# Changing a nanobody against a Bacillota glycosyltransferase

The surface we are looking at lies on a glycosyltransferase family 2 protein from Bacillota. An exposed beta strand runs beside a helix, with hydrophobic side chains between them and lysines around the rim. The binder covering it is a nanobody of 124 residues.

Target sequence: MSENKEPLVTTVITTYKRKPEIVKRALDSIVGQTYDNIEIFVVNDCPTDKKLIEDLKNMIASSSGDRTVHYIVVEKNGGACRARNIALEKAKGKYFACLDDDDEWLPKKIELQVRALEEHPDAVIAYCNAVIRYADIGKETVRFNKKTK

Starting nanobody: QVQLVESGGGLVQPGGSLRLSCAASGFTRSDYGIAWFRQAPGKEREGVSWLDTYFDDTTYVDSVKDRFTISRHNANNTVYLQMNMLKPEDTAIYYCAALPFNFEIRDSELFDYWGQGTQVTVSS

Structure prediction before any mutation:
């Protein structure tokens, strides 16, 4: 575990039947964040396509850099919400952020959004490890979810 | 370069115990995945136990639950499989295998690194 005093941010990409190079663009945008204390989940919701499972595994291995990346293949297809909840149950971060598998973040998005959230210590934490999204922030900003109690 | 070396196999009577060791070297990170597989004569290789070193999660195939325990000793980077209450059907070559970072993958075909195997024989 890092002894970094910055709060850990859990980030999640969920993917279903998506070309690995498209998922790579999303993953690279998280790996390249200026914020250091990130863990990354890639949740593949297609357990039946063995070729895709292997191609994603190899892409993730080559693209992870020094980041902690967890690749999960679900046991049964269940949709994006269920796939995100699998990551939430394992998440160690104070903050939780989702990135669509066909999208990308600008390099400073997590750094800036964490700074803003730390200025508001009454942030909501999701019940049963579900989080409330700050989803209406524009496409140039990082989406952050906080756990609610 | 990742290298895996198994040891600890042998001949044992039913009900006996063995501890297998997998000495791992060449990992550049502490968040790798490691597992034990086995292959009995005439059968396909099957997963036995999986260890996730980031979450410290362990998983077992149902047929060995409560009899086998996977563990890791960080100081010597060795993974163990403690096998208790051994049965003749546990007779197999046991392999340790690894992924270079944390995957929740159980299929043997997706593991990147393999040891040479160690024979476990449970005689009646």
């Amino acid at each position: 575990m890092s002894e970094n005093k910055e709060p850990l941010v859990t980030t999640v990409i969920t993917t279903y039947k998506r070309k690995p190079e498209i998922v790579k663009r999303a993953l690279d945008s998280i790996v390249g964040q200026t914020y250091d204390n990130i863990e990354i989940f890639v949740v593949n919701d297609c357990p039946t396509d063995k070729k895709l499972i292997e191609d994603l595994k190899n892409m993730i291995a080559s693209s992870s850099g020094d980041r902690t990346v967890h690749y999960i293949v679900v046991e049964k297809n269940g949709g994006a919400c269920r796939a995100r909840n699998i990551a939430l149950e394992k998440a160690k971060g104070k903050y939780f952020a989702c990135l669509d598998d066909d999208d990308e973040w600008l390099p400073k998005k997590i750094e800036l959004q964490v700074r803003a959230l730390e200025e508001h210590p009454d942030a909501v934490i999701a019940y049963c490890n579900a989080v409330i999204r700050y989803a209406d922030i524009g496409k140039e900003t990082v989406r952050f979810n906080k756990k609610t109690k | 370069q990742v290298q895996l070396v198994e040891s600890g196999g042998g001949l044992v009577q039913p009900g006996g115990s063995l501890r297998l060791s997998c000495a791992a070297s060449g990992f550049t990170r502490s968040d790798y995945g490691i597992a034990w597989f086995r292959q009995a004569p005439g059968k396909e290789r099957e997963g036995v136990s999986w260890l996730d070193t980031y979450f410290d999660d362990t998983t077992y195939v149902d047929s060995v639950k409560d009899r086998f325990t996977i563990s890791r000793h960080n100081a010597n980077n060795t993974v163990y499989l403690q096998m208790n209450m051994l049965k003749p059907e546990d007779t197999a070559i046991y392999y340790c295998a690894a992924l270079p970072f944390n995957f929740e993958i159980r299929d043997s075909e997706l593991f990147d690194y393999w040891g040479q195997g160690t024979q476990v024989t449970v005689s009646s």

Numbering runs sequentially along each chain, without an antibody scheme. All structures and verdicts on binding here came from computation, not experiment.

At the start, the nanobody's CDR3 paired backbone to backbone with the target's strand at Y71 and lay across the helix from K50 to A61. CDR2 sat around target H70 and K90, and CDR1 reached a neighboring loop. In each round, a script changed the baseline, meaning the best design so far. The changed residues always belong to the nanobody.

## Round 1: Y54R/L110Y

Y54, in CDR2, packed against target T68, H70 and K92 and hydrogen bonded to E39 and K92. L110, in CDR3, rested on the helix at E54, its backbone bonding to K57.

The pair was predicted to be deleterious. No reliable pose emerged, so we cannot inspect new contacts. Arginine near K92 may have brought repulsion, but either change could have been responsible.

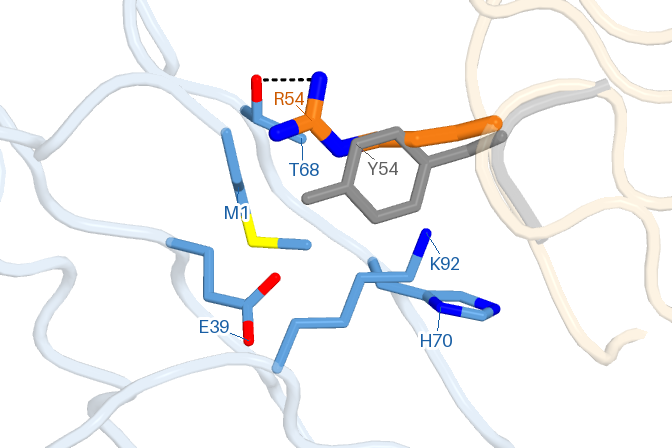
Y54R beside target E39, T68, H70 and K92, with the old side chain gray, the new one orange and target residues blue. Dashes in these pictures mark polar contacts in a single prediction; the description keeps to bonds found in a majority of the models.

## Round 2: R29Y

R29, in CDR1, donated a hydrogen bond to the backbone of target R67.

Tyrosine here was predicted to be deleterious, and again the nanobody could not be placed with confidence. Perhaps this early design depended on that bond, or the large ring fitted poorly.

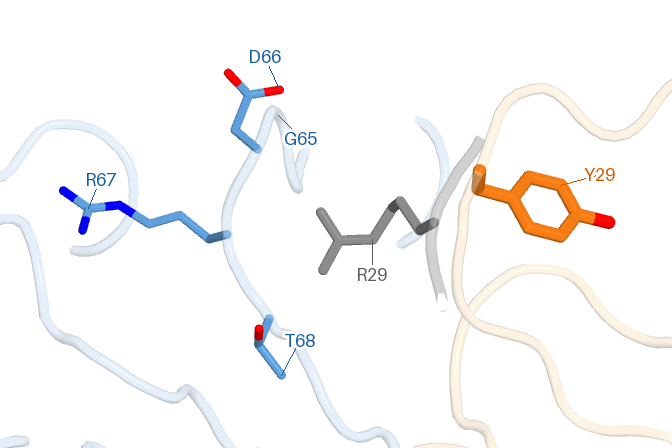
R29Y near target G65, D66, R67 and T68.

## Round 3: F101M

In CDR3, F101 lay against I60 and A61 of the target's helix.

Methionine was predicted to be strongly beneficial and entered the baseline. M101 packed on target S64 and V69, while the nanobody's F103 took over I60 and A61. The flexible side chain may have let that neighboring ring settle against the helix. The gain came even though D57 lost its salt bridge to target K90, and N102 its hydrogen bonds to H70 and Y71.

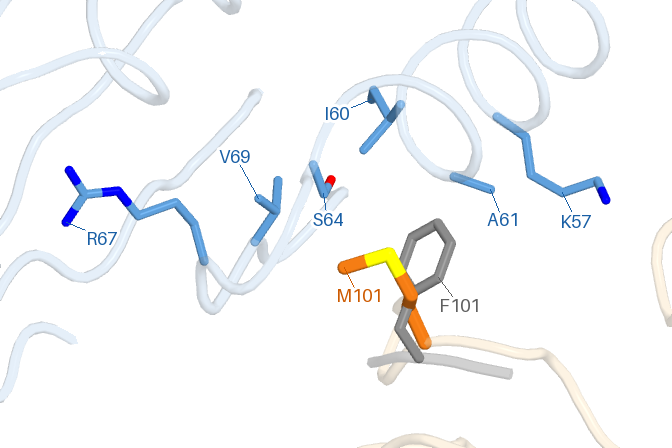
F101M among target K57, I60, A61, S64, R67 and V69.

## Round 4: D52N/L110F

D52, in CDR2, had no stable contact with the target, and L110 now touched only target E54.

Together the changes were predicted to be beneficial, and both were kept. N52 made no lasting contact either, but F110 spread across target K50, I53 and E54, with a backbone bond to K57. The nanobody's D57 regained its salt bridge to K90, and E109 formed one with K50. Broader coverage of the helix might have helped, as might removing a charge from CDR2; this round could not separate them.

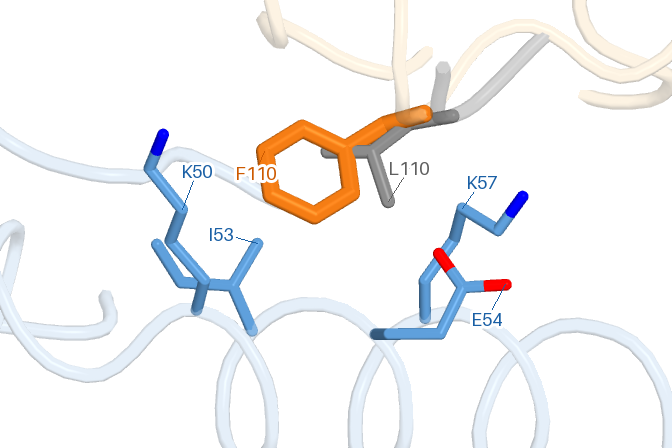
L110F against target K50, I53, E54 and K57.

## Round 5: R29H/M101Y

R29 was hydrogen bonding to the backbone of target G65 and R67, while M101 sat on S64 and V69.

This combination was predicted to be beneficial and became the baseline. H29 had no steady partner, and Y101 packed on target T68 and H70. Next door, N102 recovered its backbone pairing with Y71, packed on H70 and bonded to the backbone of V69. Y54 gave up its contact with T68 and its bonds to E39 and K92. A closer fit along the strand plausibly outweighed those losses, though neither change could claim the credit alone.

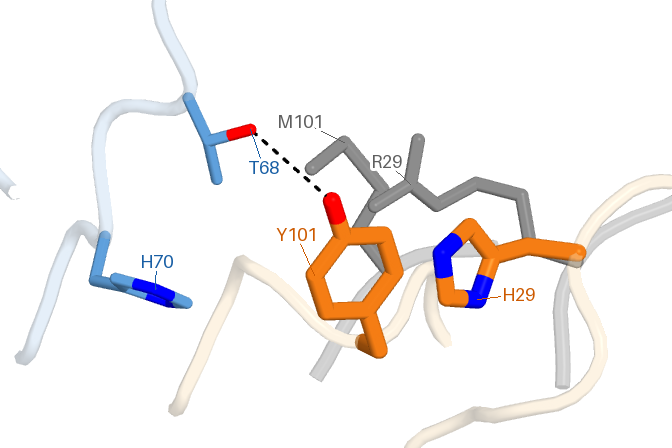
R29H/M101Y with target T68 and H70, the old binder laid onto the new pose.

## Round 6: H29R

H29 had no persistent target contact, and this change put the original arginine back.

The reversal was predicted to be deleterious, so histidine stayed. R29 did not recover its earlier bonds or find new ones. Histidine was therefore preferred in this setting, for reasons the contacts do not reveal.

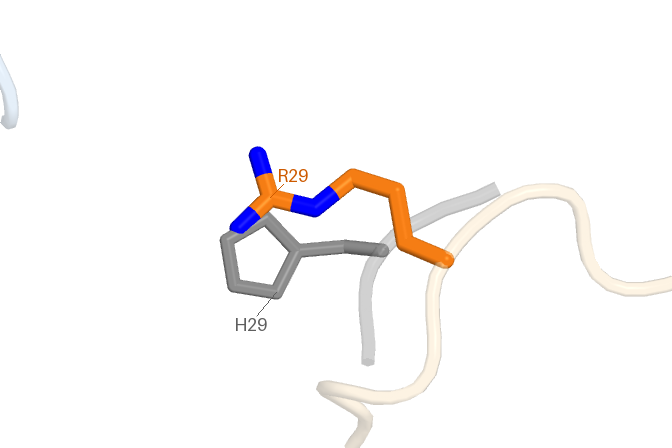
H29R, with no target residue close enough to be drawn.

## Round 7: D107E

D107, in CDR3, formed a salt bridge with target K50.

Lengthening the acid by a methylene was predicted to be neutral, and the baseline kept aspartate. E107 packed against K50 without the bridge. That ion pair was apparently dispensable, perhaps because the nanobody's E109 also paired with the lysine.

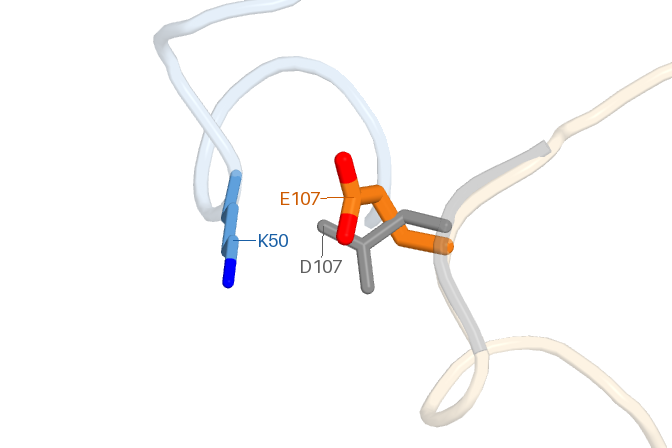
D107E beside target K50.

## Round 8: G33Y

G33, in CDR1, made no regular contact with the target.

Here the change was predicted to be beneficial, and Y33 was carried forward. The tyrosine made no regular contact either, so the interface does not explain the gain. It might have supported the nanobody's own loops or restricted a flexible backbone.

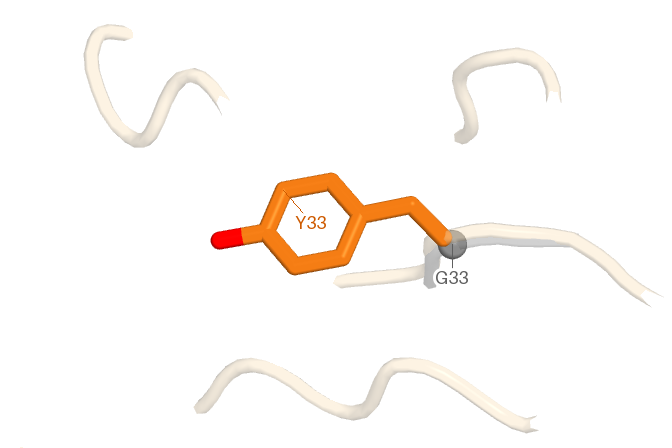
G33Y, with no target residue near enough to show.

## Round 9: L99F

L99, near the base of CDR3, only grazed target K57.

Phenylalanine was predicted to be deleterious and was dropped. Yet F99 packed on K57, and the nanobody's F55 gained contact with K92. More contact did not make a better design; possibly the ring crowded the base of the loop.

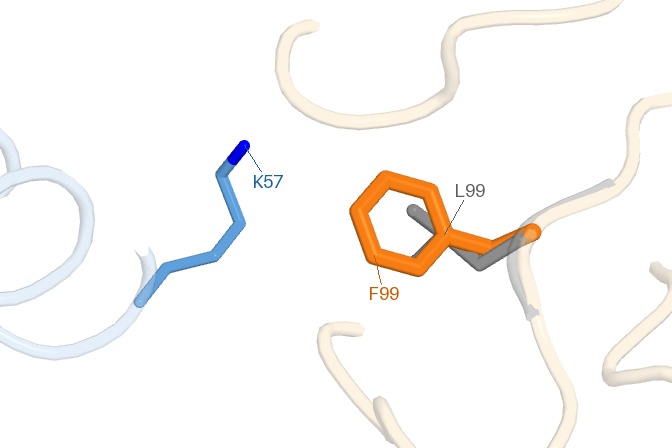
L99F next to target K57.

## Round 10: F103M

F103 lay between helix and strand, against target K57, A61 and Y71.

The swap was predicted to be neutral, leaving phenylalanine in place. M103 held on to K57 and Y71 but lost A61. A sizeable hydrophobic side chain seemed sufficient here, even without a ring.

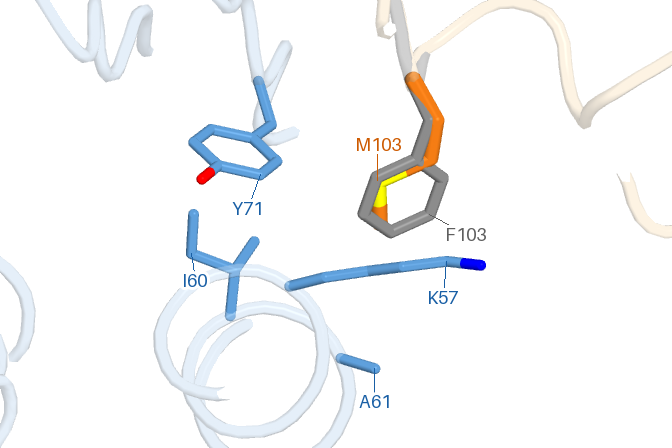
F103M among target K57, I60, A61 and Y71.

## Round 11: Y101I/N102I

Y101 packed on target T68 and H70. N102 also touched H70, bonded to the backbone of V69 and paired with Y71.

The two isoleucines were predicted to be deleterious, and neither was kept. I101 shifted to target I60 and A61, while I102 stayed on H70 and made backbone bonds with V69 and Y71. F55 picked up K92. Since strand pairing survived, the cost may have come from losing the asparagine's amide or the tyrosine's packing.

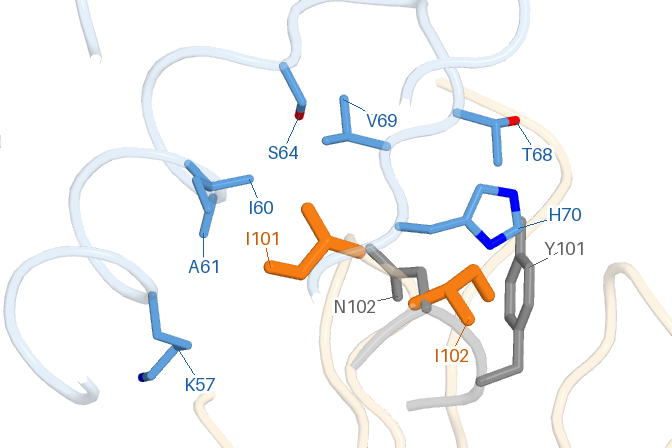
Y101I/N102I with target K57, I60, A61, S64, T68, V69 and H70.

## Round 12: F110L

F110 covered target K50, I53 and E54, and its backbone bonded to K57.

Returning to leucine was predicted to be neutral, so F110 remained. L110 packed on I53 and E54 without the K57 bond, and packing on K50 passed from the nanobody's E109 to D107. Either hydrophobic residue seemed adequate, which cautions us against crediting the ring for round 4.

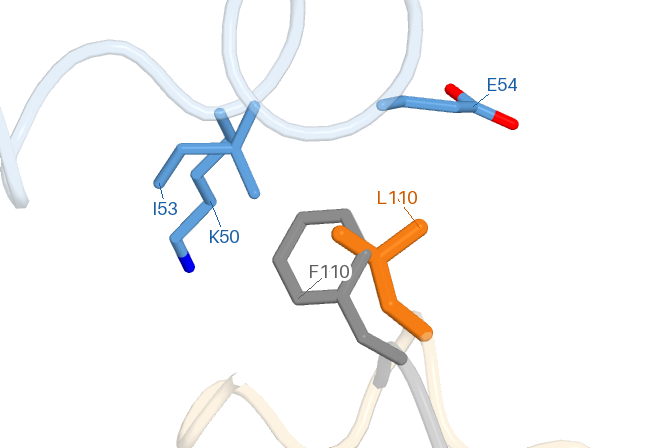
F110L against target K50, I53 and E54.

## Round 13: R106P

R106, in CDR3, packed against target E75 and formed a salt bridge with it.

Proline was predicted to be neutral, and the baseline stood. P106 touched target V73 instead, and E109 no longer packed on K50. The bridge may have been worth little, as is common where water competes for charges, or the new packing may have compensated.

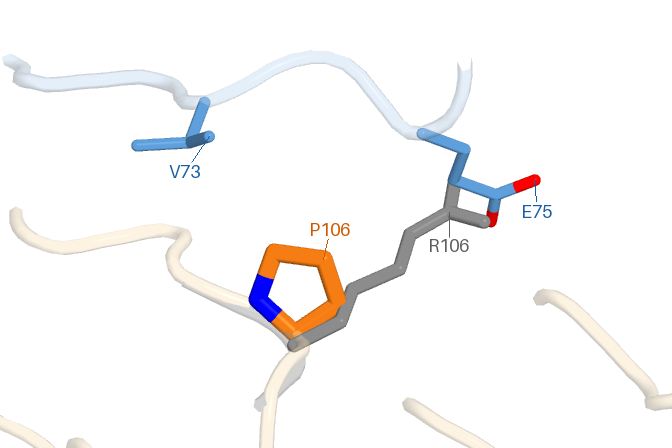
R106P near target V73 and E75.

## Round 14: L99I/E104L

L99 just brushed target K57. E104 paired through its backbone with Y71 and V73, packed on I72 and formed a salt bridge with K90.

These changes were predicted to be deleterious and were discarded. I99 had no steady contact. L104 preserved the backbone pairing and packed on I72 and K90, but could not offer the lysine a charge. That lost bridge is a plausible cause, although the branched isoleucine may also have disturbed the loop.

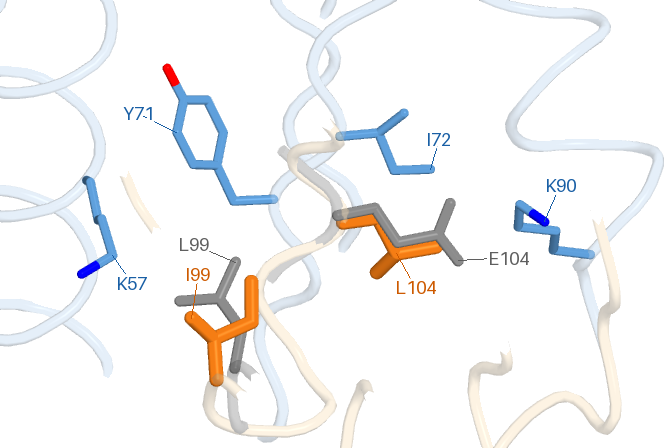
L99I/E104L with target K57, Y71, I72 and K90.

## Round 15: F103D/F110Q

F103 rested on target K57, A61 and Y71, and F110 on K50, I53 and E54.

Making both polar was predicted to be strongly deleterious. No dependable pose remained, and the baseline was retained. Each position had tolerated another hydrophobic residue, so the likely problem was losing nonpolar packing, perhaps with the added cost of burying a charge. We cannot divide the blame between them.

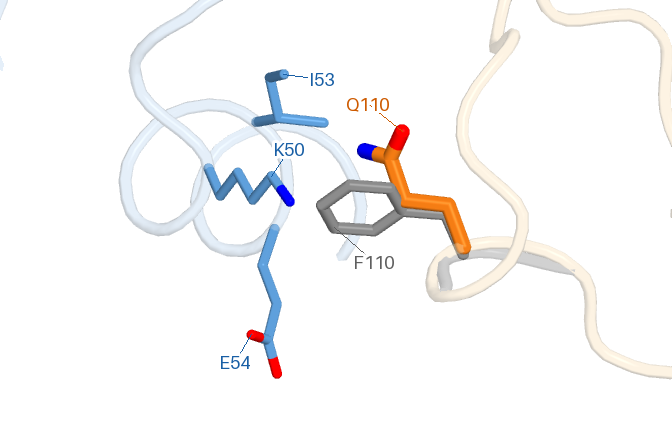
F110Q with target K50, I53 and E54, the variant laid onto the earlier design's pose.

## Round 16: Y54F/F103P

By now Y54 touched only target H70, while F103 still met K57, A61 and Y71.

The prediction was that this pair would be strongly deleterious, and it was rejected. Its pose was too uncertain to read. Proline offers less hydrophobic reach and could have distorted the backbone between N102 and E104, which both paired with the target's strand. Removing Y54's hydroxyl looked milder, but was not tested alone.

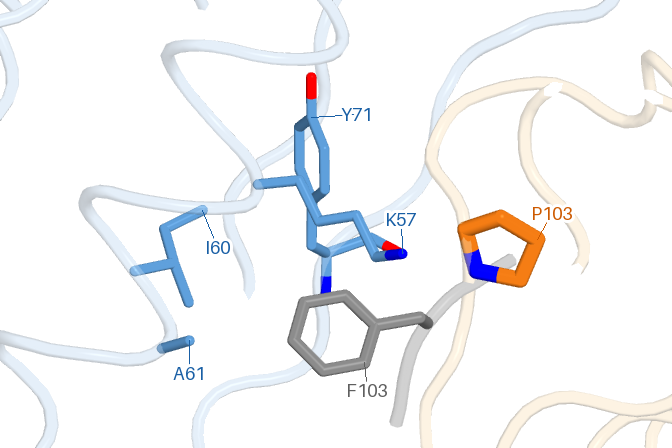
F103P with target K57, I60, A61 and Y71, the variant laid onto the earlier design's pose.

## Round 17: F55V/Y101W

F55, in CDR2, packed on target F41, H70 and K90, and Y101 on T68 and H70.

The combination was predicted to be deleterious, leaving the baseline unchanged. W101 kept the tyrosine's partners and Y54 regained a backbone bond to K92, but V55 touched only K90. Valine was probably too short to cover F41 and H70, though a cost from tryptophan cannot be excluded.

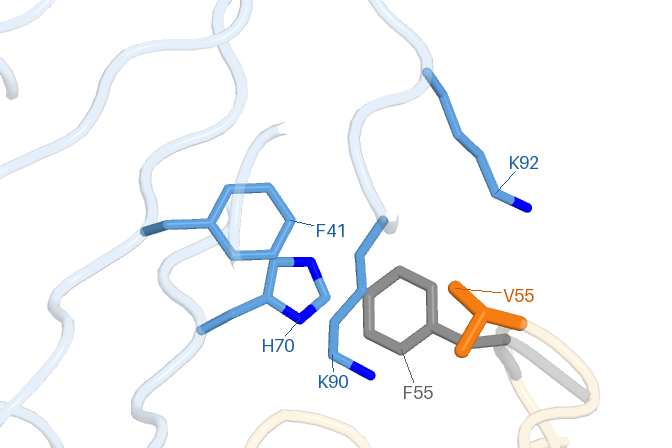
F55V among target F41, H70, K90 and K92.

## The resulting design: R29H/G33Y/D52N/F101Y/L110F

The best design was the baseline reached in round 8. It was predicted to be far better than the start, with a confidently modelled interface.

Final nanobody: QVQLVESGGGLVQPGGSLRLSCAASGFTHSDYYIAWFRQAPGKEREGVSWLNTYFDDTTYVDSVKDRFTISRHNANNTVYLQMNMLKPEDTAIYYCAALPYNFEIRDSEFFDYWGQGTQVTVSS

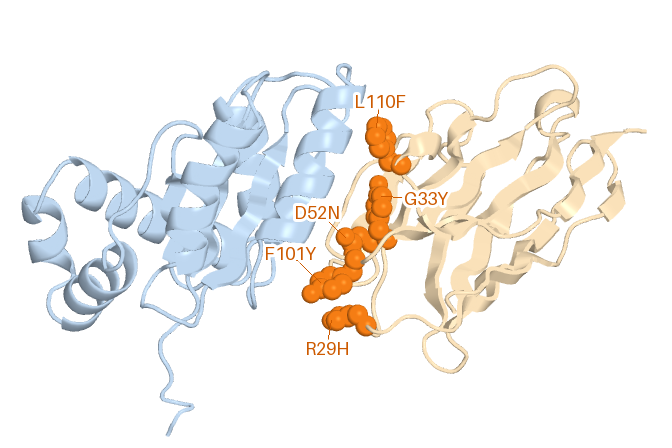
The whole final complex, with the target pale blue, the binder pale orange and side chains that differ from the start as orange spheres.

So what does this target want? The predictions favor a CDR3 that pairs with its exposed strand, through nanobody N102 and E104 against target Y71 and V73. Beside that pairing they favor hydrophobic cover of the helix: phenylalanine or methionine at nanobody position 103, and phenylalanine or leucine at 110. I105, never varied, also packed between helix and strand. Around target H70, the favored design carried rings at 54, 55 and 101, although the clearest gain at 101 came from methionine replacing phenylalanine.

Acids on the nanobody complemented the target's lysines, with D57 and E104 facing K90, D107 and E109 facing K50, and D112 facing K57. The bridge from E104 may matter, whereas those from D107 and R106 looked replaceable. Away from direct contact, the predictions favor H29 and Y33.

They argue against phenylalanine at 99 and, less certainly because the changes came in pairs, against polar residues at 103 and 110, proline at 103, a small residue at 55, and hydrophobic replacements for N102 and E104.